Biochemist: The target is a DUF7053 domain-containing protein from Mytilinidiaceae: MSRSSHTLHVAALIPANISPSDIIATLHNHTNCLTVQSLTCGHQEVPAHDDVQSDPYFAPTSSAPPAPLKSYEVTEVVTIVPGIGDWGKKTIKFFSHFQDTATGLRTRADASMGVVLHAEYRVQPGGADGEVDGEGEGIGYAEWVLAEEVTVECSWWLMPLVKGNVYKAHRDMVRKLVEQVIAEKNAQRIAMGTGAY

The starting design is a 79-residue minibinder: ELSEEELVEEIQELQPEISRLFFEYARRYPSTGEGDPSEISQNNFYVFIYIFENHDDPEEMLEGMKRYKRLLKELLEEQ

Predicted starting complex, target first:
Amino acid sequence: MSRSSHTLHVAALIPANISPSDIIATLHNHTNCLTVQSLTCGHQEVPAHDDVQSDPYFAPTSSAPPAPLKSYEVTEVVTIVPGIGDWGKKTIKFFSHFQDTATGLRTRADASMGVVLHAEYRVQPGGADGEVDGEGEGIGYAEWVLAEEVTVECSWWLMPLVKGNVYKAHRDMVRKLVEQVIAEKNAQRIAMGTGAY
Amino acid sequence: ELSEEELVEEIQELQPEISRLFFEYARRYPSTGEGDPSEISQNNFYVFIYIFENHDDPEEMLEGMKRYKRLLKELLEEQ
Repeated sequence: MSRSSHTLHVAALIPANISPSDIIATLHNHTNCLTVQSLTCGHQEVPAHDDVQSDPYFAPTSSAPPAPLKSYEVTEVVTIVPGIGDWGKKTIKFFSHFQDTATGLRTRADASMGVVLHAEYRVQPGGADGEVDGEGEGIGYAEWVLAEEVTVECSWWLMPLVKGNVYKAHRDMVRKLVEQVIAEKNAQRIAMGTGAY
Repeated sequence: ELSEEELVEEIQELQPEISRLFFEYARRYPSTGEGDPSEISQNNFYVFIYIFENHDDPEEMLEGMKRYKRLLKELLEEQ
């Protein structure tokens, strides 16, 4: 069966009071990405498979050794038939692989049906004329943005179904990651303000 | 018997219909539809990926999607 590839771009504005290094540190703590979506109900670090270790996506581009690759088995719960409790739900497991970079994170996810996602998260300067997502919608201006490029590979007949859903999920994910950093910073201010000793 | 192009067209036409029915059903039963729209959209995506078949075969995927659409319609019509 022939395979197709499609690349998507999403971005979230980083508020002026959040430093780029705060977002990068959040990305390097992989639990944040693994738990940002509400369907996730668990994850466990696992040894990387040989085929992932040999993936050119993670290969070094210089003589310096790359950051270590970390792999996770992710568990999600999907509702097939709403309203009938556990009878209408299905547990899904997949593997996700993470490599820290200086500006963010490289990931690979091996979803069911042979769908493979390669993603790169970058904290980068915002465009002078503002940011536009992969659907052409303007999202405004910020000095710094969290950008993600996602390459989806799957059987050609799946691509029309998959690409739109991947776009929506990843657009929401980058926004939620920034929102999580904002919330953590606010909680830290509140804790310091209470004088907890 | 459908060509590969015709199978893809039917899958593409069926996906938004199923998503609309799922969203309508989820809102009608608040215990199942109280997530934000992105979580509902992600749930629908996994439904298309996992529900009914080992999906190397677009004919099996299409048949599974038709069965699921029929199920959602029946659920919406029950009183």

Where do they meet?

Structural biologist: The binder's second helix lies across target strand residues E76, V78 and I92 and reaches the target helix carrying V162. Its first and third helices touch two hydrophobic target patches, W156 to L161 and the I80 to P82 loop. All structures and binding outcomes here are computed predictions, not measurements.

Biochemist: What happens to binding with the binder replacements Y46H+Y50L+L75F?

Structural biologist: It is predicted to stay put, so the start remains the incumbent, our best so far. H46 keeps tyrosine's hydrogen bond to target E76, and L50 still covers target K90 and I92. F75 settles against target V81, but binder Q42 loses its contacts, so gains and losses may cancel.

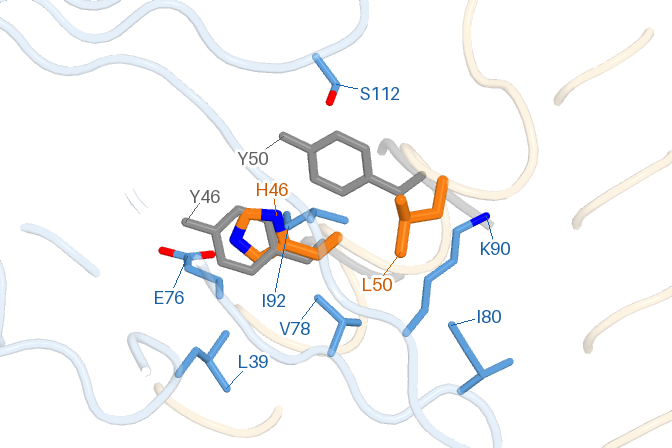
Y46H+Y50L near target E76, K90 and I92, with old side chains gray, new ones orange and target residues blue. The close-ups each come from a single predicted structure, whose polar contacts are dashed; a bond that most other predictions lack is treated as absent in the text.

Biochemist: Would I regret ordering I11M+F22R+I49L?

Structural biologist: No, predicted binding improves, making this the incumbent. Flexible M11 reaches target L161 as well as W157. R22 trades phenylalanine's packing against target P82 for a hydrogen bond to the T79 backbone, while L49 keeps target M113 but leaves S112. None can be credited alone.

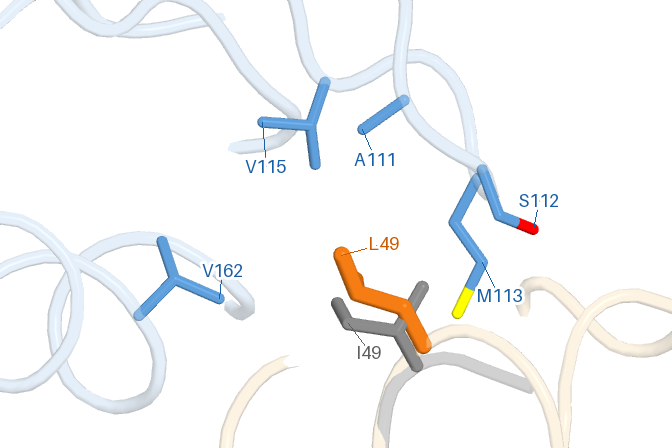
I49L near target S112 and M113.

Biochemist: Does Q15S+F45L+Y50L improve on the incumbent?

Structural biologist: No, modelled binding declines. Q15 lies against target L161 and hydrogen-bonds to its backbone, whereas serine hardly reaches it. That may be the cost, since L45 retains phenylalanine's partners, although L50 also exchanges target S112 for V78.

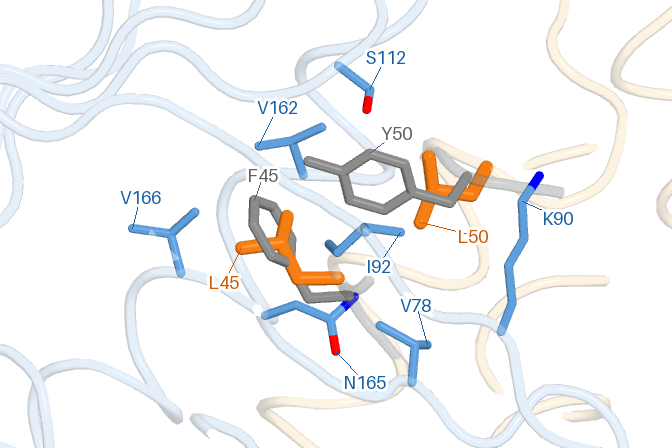
F45L+Y50L near target V78, I92 and V162.

Biochemist: What does E34K+Y50H+E53F do to binding?

Structural biologist: It is expected to go down. H50 still meets target I92 and S112, but F53 forfeits the salt bridge to target K90, a plausible cause. K34 loses only a faint touch on target T79.

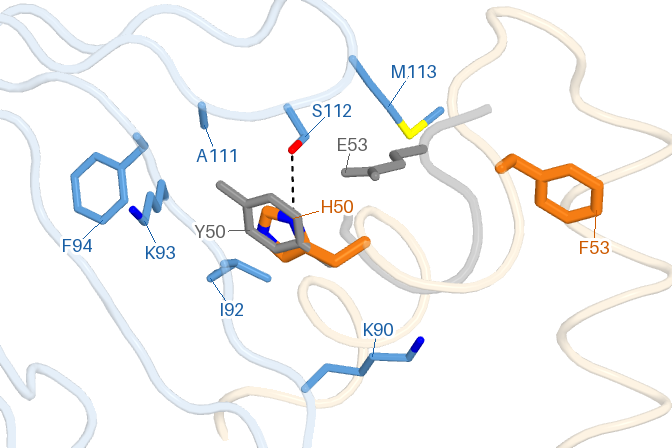
Y50H+E53F near target K90, I92 and S112.

Biochemist: Is M11W+R22N+L72F an order I'd regret?

Structural biologist: Probably; predicted binding gets far worse, and the binder has no reliable placement. Tryptophan may be too bulky for methionine's spot against target W157 and L161, and asparagine too short to reach target T79, but there are no dependable contacts to check.

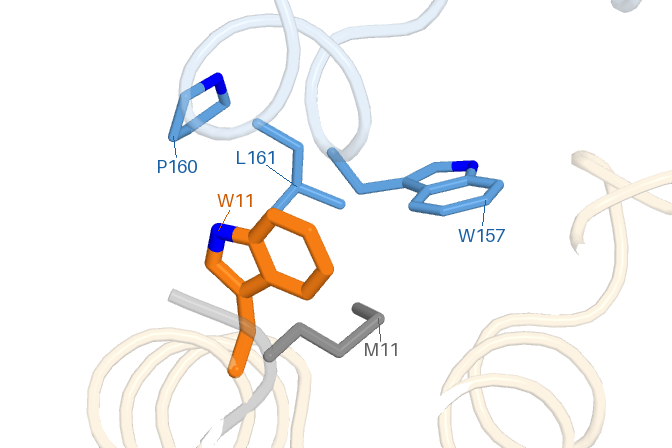
M11W laid onto the earlier design's pose, near target W157, P160 and L161.

Biochemist: Does Q42N+D56E bind better than the incumbent?

Structural biologist: No, the predictions are on a par. Before and after, binder position 42 only grazes target D172 and K176, and position 56 grazes target W157. Conservative replacements at such loose contacts seem to matter little.

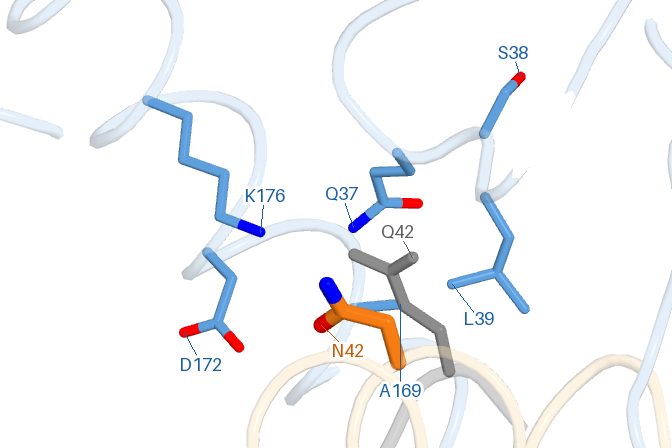
Q42N near target D172 and K176.

Biochemist: Where does binding go with F45W+F48I+Y50R?

Structural biologist: Computed binding holds level, and the incumbent stays. W45 keeps target N165 but loses V162 and V166, R50 keeps target I92 but loses S112, and I48 has no stable partner. The thinner contacts don't explain the tie.

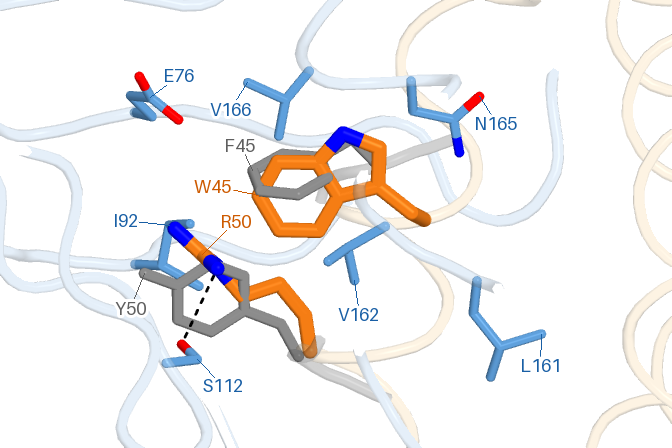
F45W+Y50R near target I92, V162 and N165.

Biochemist: Would I be sorry to order L49E+F52L+L72F?

Structural biologist: Not really; predicted binding is unchanged, so nothing carries forward. E49 stays against target M113 and hydrogen-bonds to S112, which may help accommodate its charge. L52 gains target W157 and F72 gains target V81 and P82, while binder F45 loses N165 and V166 on the target.

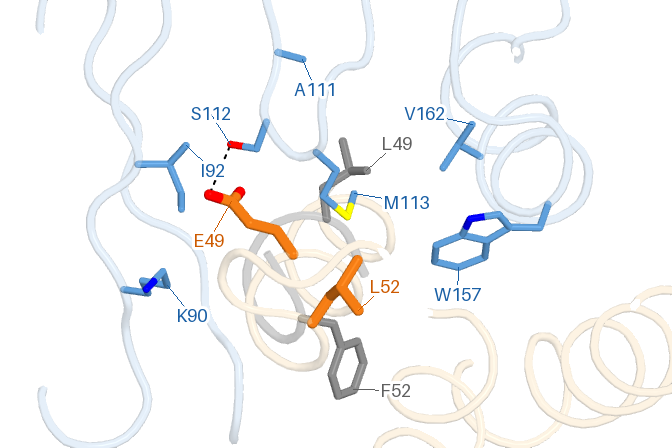
L49E+F52L near target S112, M113 and W157.

Biochemist: Is P16E+E39D an improvement?

Structural biologist: Yes, modelled binding improves, and this becomes the incumbent. The shorter D39 preserves the hydrogen bond to target S38, and position 16 still has no lasting contact. The benefit may be indirect: binder M11 gains target P160, and binder Q15 moves its hydrogen bond to target N165.

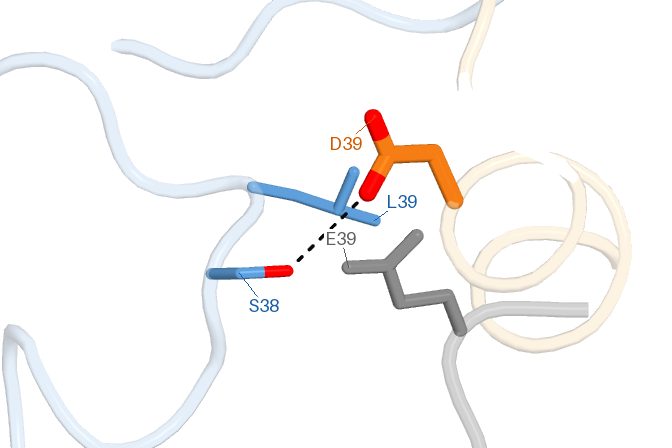
E39D near target S38 and L39.

Biochemist: What happens with Q12D+L49K+P58V?

Structural biologist: Predicted binding falls sharply. L49 now nestles against target M113, V115 and V162, and lysine loses both valines. Since glutamate is tolerated in an earlier design, positive charge may be the particular problem. However, D12 also loosens from target P160, and V58 loses target M1.

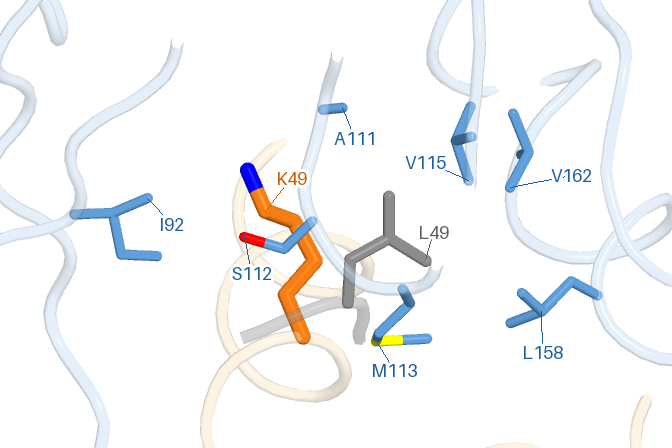
L49K near target M113, V115 and V162.

Biochemist: Would I regret S19Y+S41A+Y46K?

Structural biologist: No, expected binding improves, and all three carry forward. Neither serine has a steady partner, whereas Y19 rests on target K168 and A41 fits against target N165, K168 and A169. K46 turns the hydrogen bond with target E76 into a salt bridge, while its hydrocarbon stem still covers V78 and I92. Any of these could contribute.

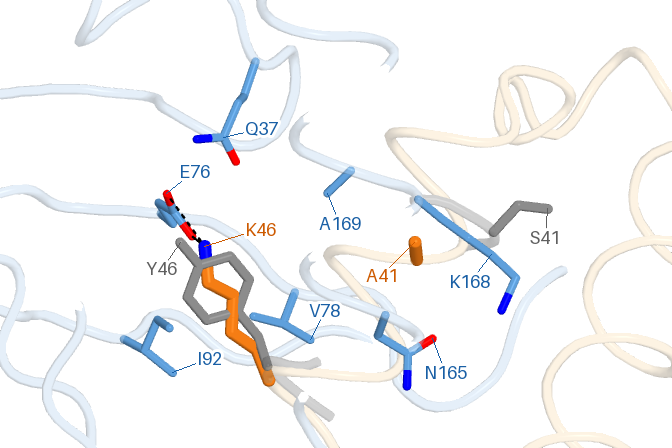
S41A+Y46K near target E76, N165 and K168.

Biochemist: Does D36S+Q42T+F48L beat that incumbent?

Structural biologist: No, computed binding declines. S36 removes a negative charge near target D172 but sacrifices the salt bridge to target K176. T42 loses glutamine's hydrogen bond to target Q37, and L48 withdraws from target L161. These smaller side chains may lack the reach.

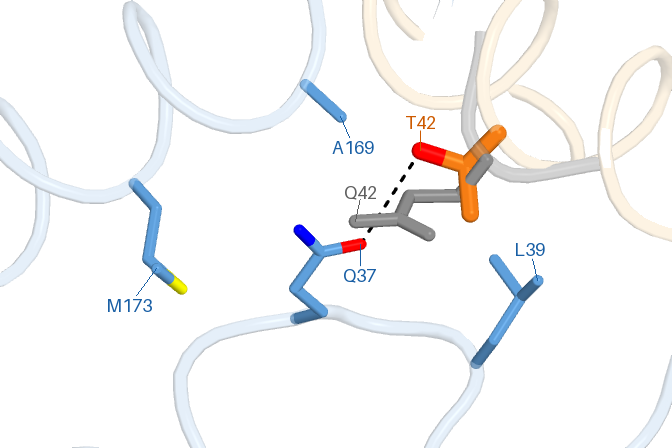
Q42T near target Q37, L39 and A169.

Biochemist: How does binding respond to E34I+N43L+D56I?

Structural biologist: It goes down in the prediction. E34 hydrogen-bonds to target T79, and N43 to its backbone. Hydrocarbon side chains can do neither, and I34's new contact with target P82 apparently doesn't compensate. Position 56 remains peripheral.

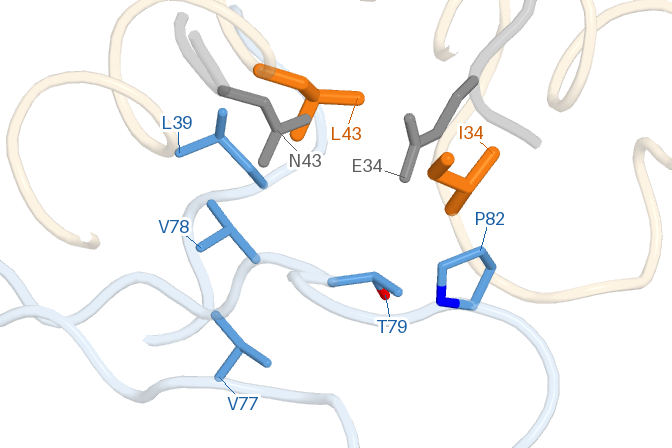
E34I+N43L near target L39, T79 and P82.

Biochemist: Any cause to regret Q12A+F45L+M65L?

Structural biologist: No, predicted binding improves, and it becomes the incumbent. The direct contacts don't show why: A12 eases off target P160, L45 keeps target V162 but drops V166, and L65 meets target L161 as methionine does. A new salt bridge from binder E16 to target K168 may help.

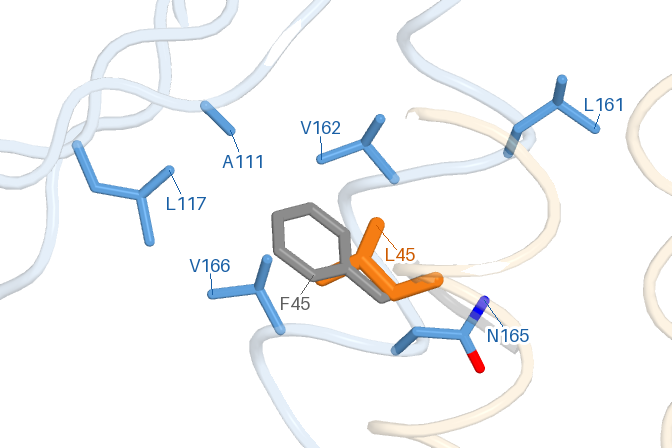
F45L near target V162 and V166.

Biochemist: Is Q42T+F52L+L75I better than the incumbent?

Structural biologist: No, modelled binding weakens. T42 keeps the hydrogen bond to target Q37 but leaves A169, L52 closes on target M113, and I75 retains target P82. The cost may lie elsewhere, as binder M11 loses target W157 and binder S38 loses its hydrogen bond to target D172.

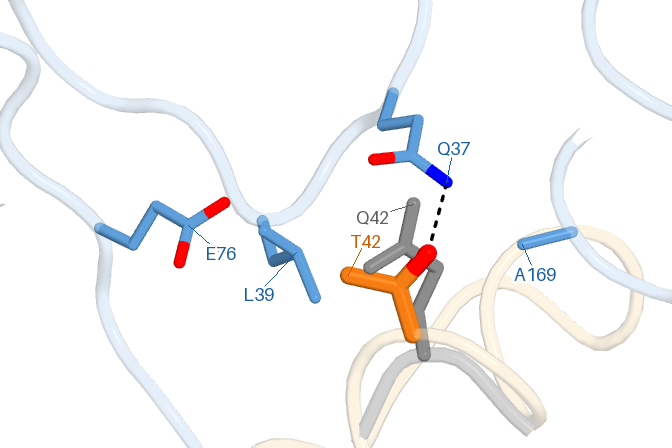
Q42T near target Q37, L39, E76 and A169.

Biochemist: What becomes of binding with V8R+A41V+Y68L?

Structural biologist: It is predicted to drop steeply, with no trustworthy arrangement of the complex, so I can only infer causes. Arginine brings charge to valine's seat on target W156 and P160, and V41 may crowd target N165 and K168. L68 cannot make tyrosine's hydrogen bond to the target I80 backbone.

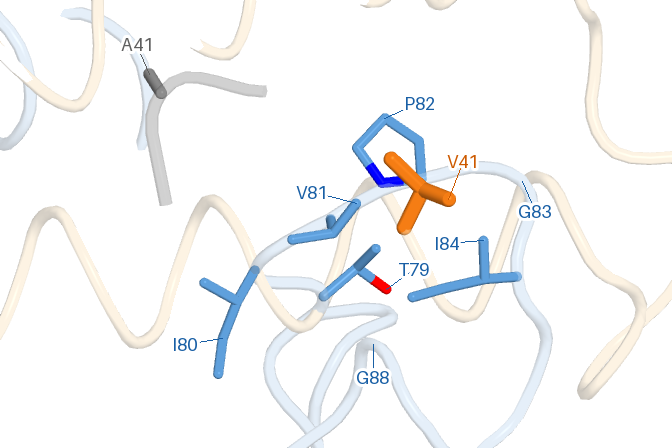
A41V laid onto the earlier design's pose, with target T79, I80, V81 and P82.

Biochemist: Would ordering E34P+Q42T leave me with regrets?

Structural biologist: Not really; expected binding is unchanged, and the incumbent stays. P34 gives up target T79, suggesting that glutamate's hydrogen bond there is dispensable. T42 still bonds to target Q37, so threonine alone may not explain the declines in other designs carrying it.

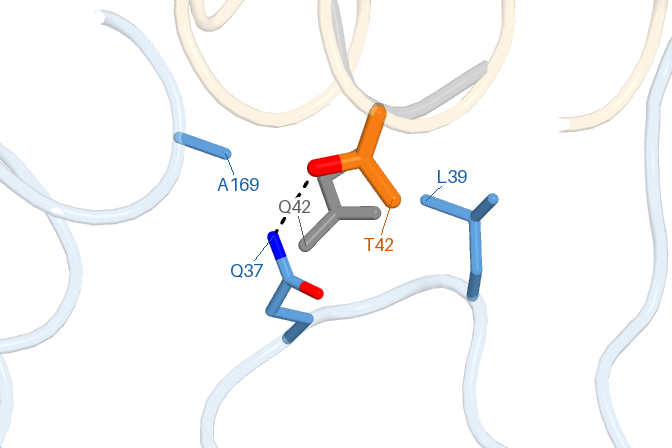
Q42T beside target Q37, L39 and A169.

Biochemist: Which design is best overall?

Structural biologist: The one carrying I11M+Q12A+P16E+S19Y+F22R+E39D+S41A+F45L+Y46K+I49L+M65L. Its predicted binding is far better than the start's, with a confidently modelled interface: ELSEEELVEEMAELQEEIYRLRFEYARRYPSTGEGDPSDIAQNNLKVFLYIFENHDDPEEMLEGLKRYKRLLKELLEEQ

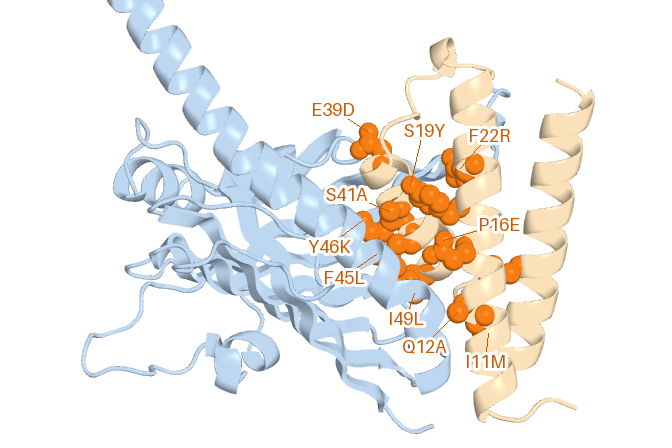
The whole final complex, target pale blue and binder pale orange, with side chains that differ from the start as orange spheres.

Biochemist: So what does this target want from a binder?

Structural biologist: The predictions favor a hydrophobic center of moderately sized side chains. Binder V8, M11, M61 and L65 cover the target's W156 to L161 patch, while binder L45 and L49 meet target V162 and V115, and small A41 sits close against the target helix.

Around that, they favor polar groups that reach a partner. Binder K46, E16 and D36 pair with target E76, K168 and K176. Binder Q15 and Q42 hydrogen-bond to target N165 and Q37, and binder R22, N43 and Y68 to the target backbone at T79 and I80.

They disfavor designs that strip away several such bonds. The largest predicted losses come in designs with extra bulk at binder position 11 or 41, or positive charge at 8 or 49. Because the replacements come in groups, each single-position preference remains an inference.